# Mutating a nanobody against a HigA2-like protein

The target was a HigA2-like helix-turn-helix domain-containing protein from Pseudomonadota.

Target sequence: MKLRSEIMLALKDYIHRVHLSQSQAAKAFGVTQPRISDFTSGKVDEFGLDALVNMAGKAGLRVELHILEVAR

Starting nanobody, numbered sequentially: QVQLQESGGGLVQAGGSLRLSCAASRSIDDLRILNWYRQPPGMQRELVATINVNEILIYADSVKGRFTISRDRARNTVYLQMNSLKPEDTGVYYCNAFDRWITLGGADGYWGQGTQVTVSS

Predicted complex (target, then binder):
Amino acid sequence: MKLRSEIMLALKDYIHRVHLSQSQAAKAFGVTQPRISDFTSGKVDEFGLDALVNMAGKAGLRVELHILEVAR
Amino acid sequence: QVQLQESGGGLVQAGGSLRLSCAASRSIDDLRILNWYRQPPGMQRELVATINVNEILIYADSVKGRFTISRDRARNTVYLQMNSLKPEDTGVYYCNAFDRWITLGGADGYWGQGTQVTVSS
């Protein structure tokens, strides 16, 4: 499972559901507006896991990792 | 489950002020993202203001400088102070809250029933 991709989808979903503009998303995620443009244009390789988790945390989103079934 | 109850709406003349309240049935520190939306007559619901657990404030451009979102943790209440009201601010105002987002197939969060704001010219 690609954890980075799941966090990116959740952040994009947040932007869509709350109806944030790119400037509003930049403020919510604690990044620059050009950084949000890169994010929304799908430049996945420019966003590491630490950056994505920090963006989620700034926006107030809770990242929960559940290690409940090892055989999955 | 969280219940949200809006109050403070009403009829006001253009240039006037109203303060909307949203009371929550549990601690608003557990509600990480708190929003005000409005639905103007015949239009889709739109974001008005956001406050999150990190005190980041986001406003729609149409209300910047006129509206202020705030919260009172002791009363579990979120406020929307609306100044210099215009007829285009008319609509049903909804309080909305989320306690988590990322690791689930997205719950939409909790919504109040709405409070009507009517601004006459």

Every structure and binding outcome described here was predicted by computation, and none was measured.

## Trial 1: I33F and I58S

Binder Ile33 in CDR1 became aromatic, and Ile58 in CDR2 became small and polar. Neither had known contacts, because the starting design, the first template, could not be placed reliably on the target. The variant was inferior by the score and was dropped. Its placement was also uncertain, leaving the result unexplained.

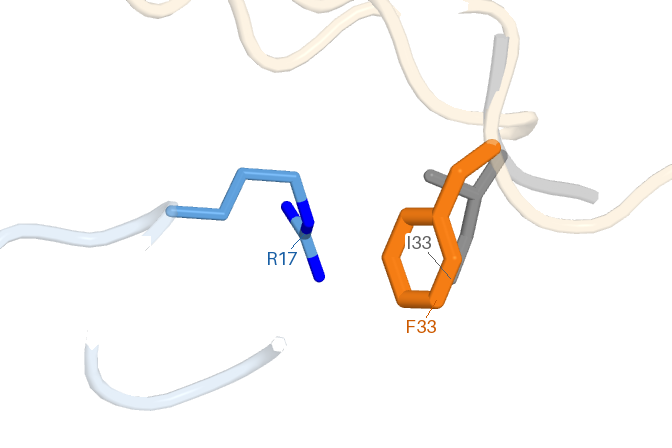
I33F near target Arg17, with the old binder overlaid on the new pose (old side chain gray, new orange, target blue). Here and below, any dashes link polar atoms that lie close in one sampled model; the text goes by what most predictions agree on, which may be fewer bonds.

## Trial 2: R32K and T50I

Binder Arg32 in CDR1 changed to another cation, while Thr50 in CDR2 became hydrophobic. Their partners were likewise unknown. The predicted effect was negative, so the template stayed. No dependable pose emerged to suggest why.

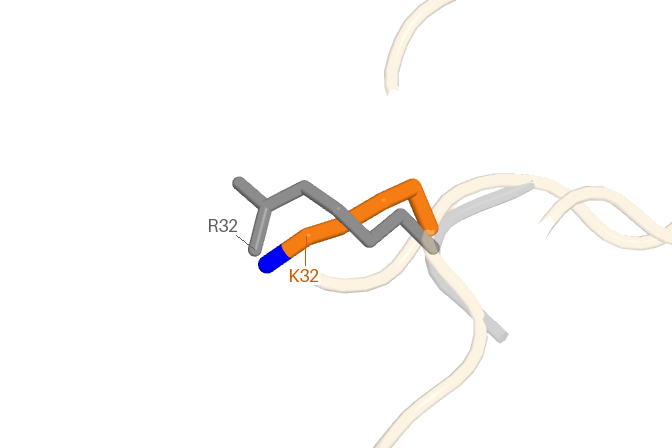
R32K, with the old binder overlaid on the new pose and no target residue close enough to draw.

## Trial 3: I102V and T103F

In the binder's CDR3, still without assignable contacts, Ile102 was shortened and Thr103 became aromatic. The modelled interaction got stronger, and both mutations entered the template. The binder now had a definable pose, but neither new residue touched the target consistently, so their contacts did not explain the gain.

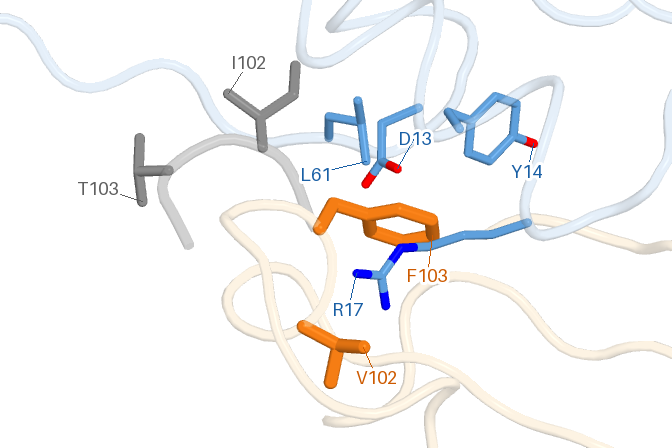
I102V and T103F near target Asp13, Tyr14, Arg17 and Leu61, with the old binder overlaid on the new pose.

## Trial 4: N52D, N54D and G106D

In CDR2, binder Asn52 hydrogen-bonded to the backbone of target Lys58 and Ala59 and rested against Ala59. Binder Asn54 bonded to the backbone of target Gly57 and Lys58, while Gly106 in CDR3 grazed target Arg17.

The modelled interface deteriorated sharply, and the variant, which had no reliable pose, was discarded. Asparagine can donate hydrogen bonds to the exposed carbonyls at a helix end, whereas aspartate would repel them. That was a plausible cause, although G106D may have contributed.

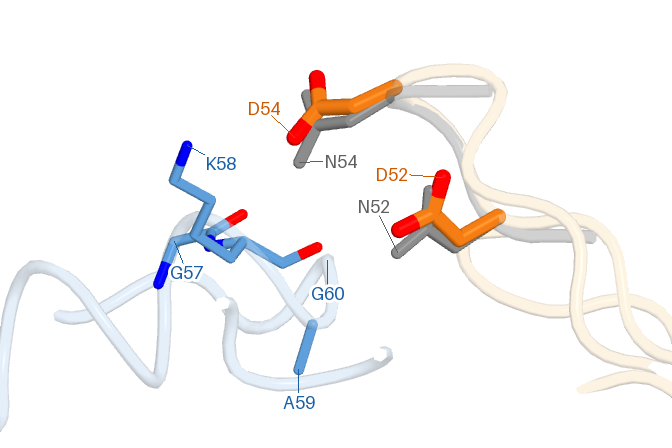
N52D and N54D near target Gly57 to Gly60, with the variant overlaid on the template's pose.

## Trial 5: I56L and R100G

Binder Ile56 in CDR2 lay against target Lys27 and Lys58, and Arg100 in CDR3 brushed target Glu64. The predicted effect was about neutral, and the template was retained.

Leu56 packed against target Lys27 and Ala28, and Gly100 formed a backbone-to-backbone hydrogen bond with target Arg62. Binder Ile33, Phe98 and Trp101 gained packing, while Tyr37, Leu47 and Asn52 lost some. These changes may have cancelled out.

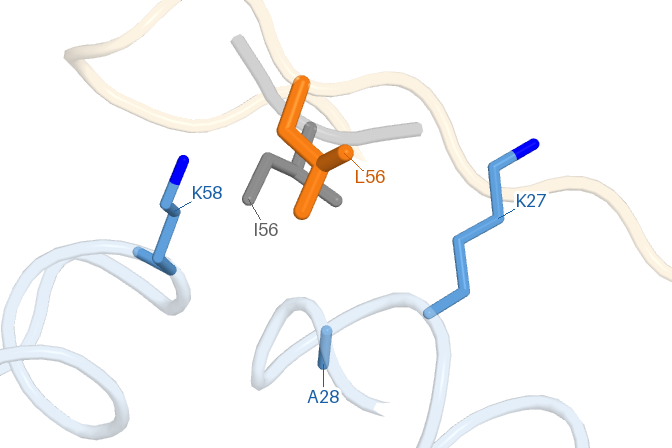
I56L beside target Lys27, Ala28 and Lys58.

## Trial 6: I33R and R100A

Binder Ile33 packed against target Tyr14, while Arg100 only skimmed target Glu64. This pair was predicted to destabilize the complex greatly and was rejected. The pose became uncertain. Since the arginine at 100 had been dispensable in trial 5, the likelier cause was placing a charge against the target's tyrosine ring.

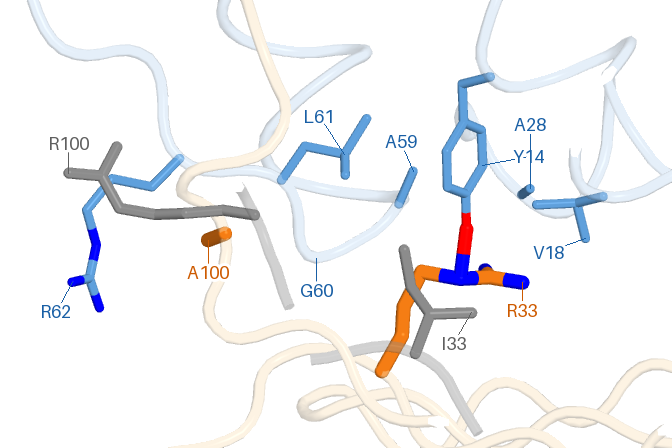
I33R and R100A near target Tyr14, Val18, Leu61 and Arg62.

## Trial 7: N35H and N54V

Binder Asn35 in CDR1 made marginal contact with target Val18, and Asn54 bonded to the backbone of target Gly57 and Lys58. The variant proved far inferior by the score, leaving the template in place. It could not be positioned with confidence. Valine's side chain cannot hydrogen-bond, which may explain this, though the bulkier histidine was not tested alone.

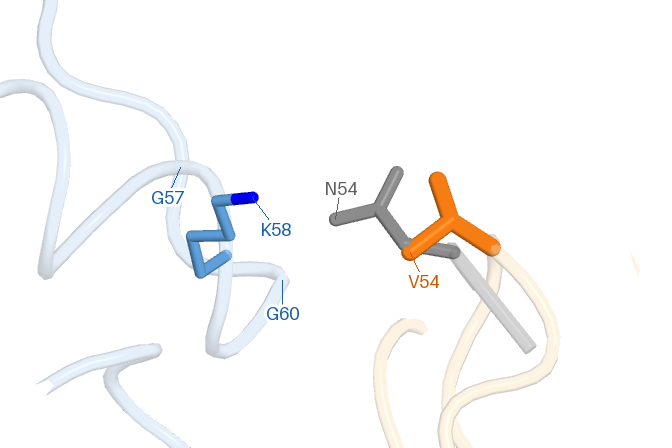
N54V near target Gly57, Lys58 and Gly60, with the variant overlaid on the template's pose.

## Trial 8: I33K, G105P and G106A

Binder Ile33 rested on target Tyr14. In CDR3, Gly105 had no consistent partner and Gly106 lightly touched target Arg17. The modelled interaction got much weaker, and the mutations were discarded. Again no reliable pose remained. A charge at 33 may have suited the hydrophobic surface poorly, and replacing the glycines may have restricted the loop.

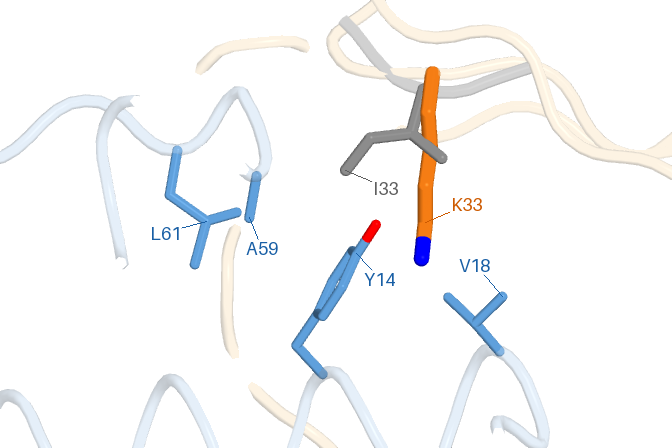
I33K near target Tyr14, Val18, Ala59 and Leu61, with the variant overlaid on the template's pose.

## Trial 9: L57K

Binder Leu57 in CDR2 hydrogen-bonded through its backbone to target Lys27. The modelled interface improved, and Lys57 joined the template.

The backbone bond persisted. Binder Phe98 gained packing against target Arg17, while Ile56 lost its contact with target Lys58. The lysine side chain found no partner, so the benefit was probably indirect, perhaps from putting a polar residue at an exposed position.

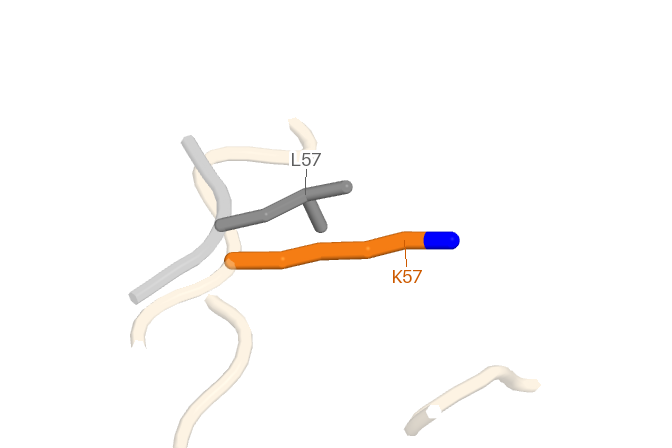
L57K, with no target residue close enough to draw.

## Trial 10: N54L and F103M

Binder Asn54 bonded to the backbone of target Gly57 and Lys58, and Phe103 now lay against target Leu3. The predicted effect was strongly negative, so neither mutation was kept. The binder lost its defined placement. Like aspartate and valine, leucine lacks asparagine's side-chain donor, although losing the aromatic ring at 103 could also have mattered.

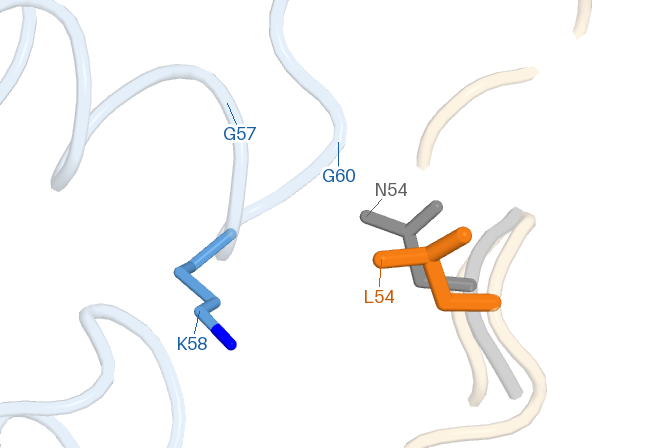
N54L near target Gly57, Lys58 and Gly60, with the variant overlaid on the template's pose.

## Trial 11: N52S and F103Y

Binder Asn52 engaged the backbone of target Lys58 and Ala59, while Phe103 contacted target Leu3. By the score, this variant was greatly inferior, and it was set aside. Its pose was unreliable. Serine may have been too short to reach the backbone, or the tyrosine hydroxyl may have fitted poorly among nonpolar groups.

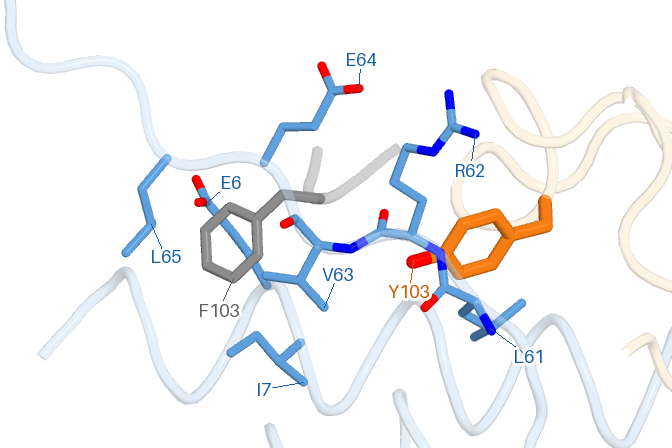
F103Y near target Glu6, Ile7 and Leu61 to Leu65, with the variant overlaid on the template's pose.

## Trial 12: T50S

Binder Thr50 packed against target Val18. Removing its methyl group left the modelled interaction essentially unchanged, and the template stayed. Ser50 made no lasting contact, binder Ile58 moved from target Lys27 to Leu20, and binder Phe98 left target Arg17. The threonine's packing apparently contributed little.

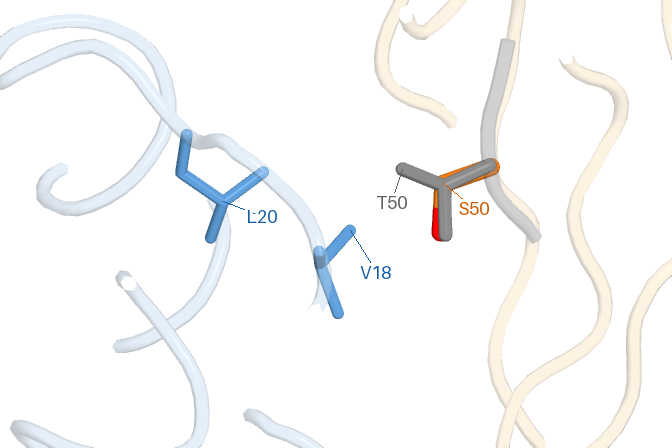
T50S near target Val18 and Leu20.

## Trial 13: L31I, R32L and I56L

In CDR1, binder Leu31 had no regular partner. Arg32 hydrogen-bonded to the backbone of target Gly60 but sat near the like-charged target Arg62. Binder Ile56 lay against target Lys27. Together, the mutations were predicted to stabilize the complex, and all were carried forward.

Ile31 still made no consistent contact, Leu32 packed against target Leu61, and Leu56 covered target Lys27 and Ala28. Binder Ile33 reached target Val18, and Phe103 engaged target Tyr14 and Arg17. Binder Tyr37 and Asn52 lost packing, and Asn54 lost its bond to target Lys58. Added hydrophobic contact may have outweighed these losses, but no mutation could be credited alone.

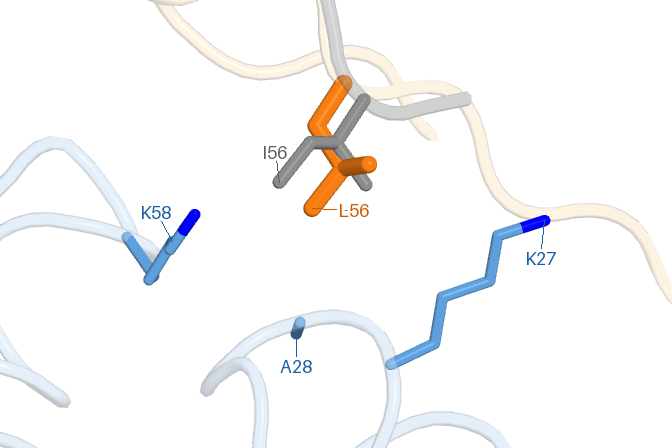
I56L beside target Lys27, Ala28 and Lys58.

## Trial 14: L32N, R100G and F103G

Binder Leu32 touched target Leu61, and Arg100 sat near target Arg62, another cation. Binder Phe103 packed against target Tyr14, Arg17 and Leu61, with a backbone hydrogen bond to Arg17. The modelled interface deteriorated severely, and the template was kept.

The pose shifted. Asn32 bonded to the backbone of target Gly60 and packed against Gly60 and Arg62, Gly100 grazed target Arg62, and Gly103 had no stable contact. Losing the phenyl ring was a likely cause, though the added glycines may also have loosened CDR3.

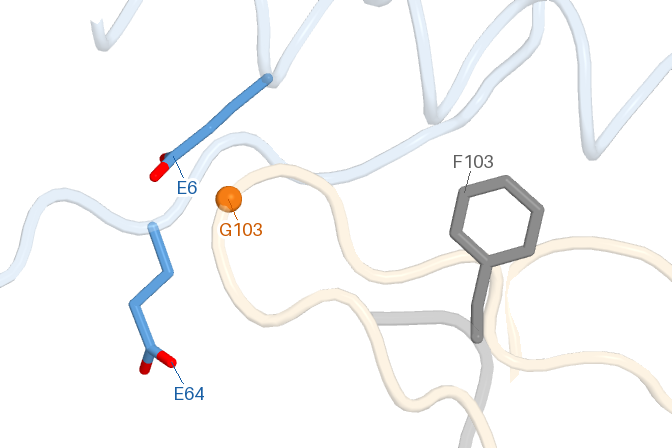
F103G near target Glu6 and Glu64, with the old binder overlaid on the new pose.

## Trial 15: L32R and G109S

Binder Leu32, which rested on target Leu61, reverted to arginine. Gly109 in CDR3 had no persistent contact. The modelled interaction got much stronger, and this variant became the template.

In a shifted pose, Arg32 bonded to the backbone of target Gly60 and packed against Gly60 and Arg62, while Ser109 brushed target Arg17. Binder Asp30 gained a backbone hydrogen bond to target Arg62, and binder Tyr37 and Asn52 regained packing. Binder Ile33, Val53 and Phe103 lost some. Earlier templates had also carried Arg32, so the gain probably depended on its combination with Ser109 or the mutations retained from trial 13.

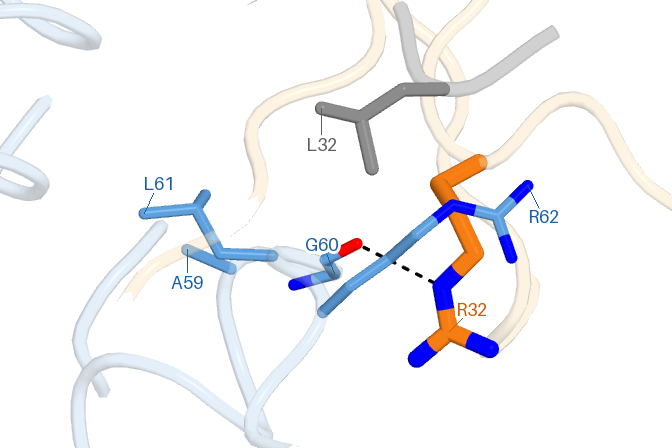
L32R beside target Ala59, Gly60, Leu61 and Arg62.

## Trial 16: F98Y and G106R

In CDR3, binder Phe98 packed against target Tyr14, Arg17 and Val18, while Gly106 had no regular contact. The variant was comparable by the score and was not adopted. Tyr98 kept target Tyr14 and Arg17 but lost Val18, and Arg106 found no partner. Retaining an aromatic ring at 98 probably preserved most of the packing.

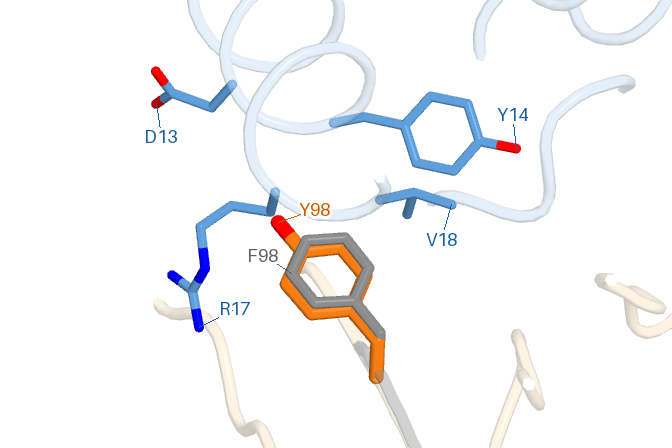
F98Y beside target Asp13, Tyr14, Arg17 and Val18.

## Trial 17: D99N and A107V

In CDR3, binder Asp99 formed a salt bridge with target Arg62, and Ala107 skimmed target Asp13 and Arg17. The modelled interface held about level, so the template stood. Asn99 only grazed target Arg62, while Val107 packed against target Arg17. Either the salt bridge mattered little or the new packing offset its loss.

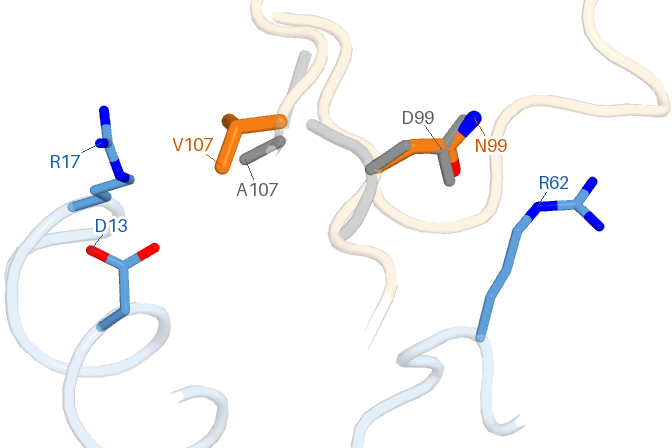
D99N and A107V near target Asp13, Arg17 and Arg62.

## The resulting design and the target's preferences

The best design came from trial 15 and carried L31I, I56L, L57K, I102V, T103F and G109S. It was far superior to the start by the score, with a confidently predicted interface.

Final sequence: QVQLQESGGGLVQAGGSLRLSCAASRSIDDIRILNWYRQPPGMQRELVATINVNELKIYADSVKGRFTISRDRARNTVYLQMNSLKPEDTGVYYCNAFDRWVFLGGADSYWGQGTQVTVSS

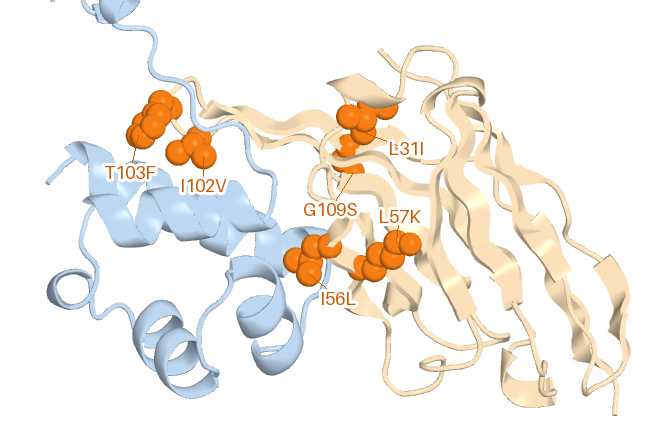
The final complex, with the target pale blue, the binder pale orange and side chains that differ from the start as orange spheres.

The predictions favored hydrophobic cover for the target's helices. Binder Ile33 and Phe98 met target Tyr14, framework Tyr37 and Leu47 met target Val18, and binder Leu56 and Ile58 met target Lys27 and Ala28. In CDR3, Val102 and Phe103 packed around target Ile7 and the stretch from Leu61 to Leu65.

They also favored hydrogen bonds to the target's backbone. Binder Asn52, Asn54 and Arg32 bonded along target Gly57 to Gly60, while the backbones of binder Arg100 and Val102 paired with that of target Arg62. Salt bridges linked binder Asp99 to target Arg62 and binder Arg100 to target Asp13, but neither was shown to be essential.

Serine at binder position 50 and tyrosine at 98 appeared tolerable. The predictions argued against a positive charge at 33 and against replacing Asn52, Asn54 or Phe103, although each of those changes was tested only alongside other mutations.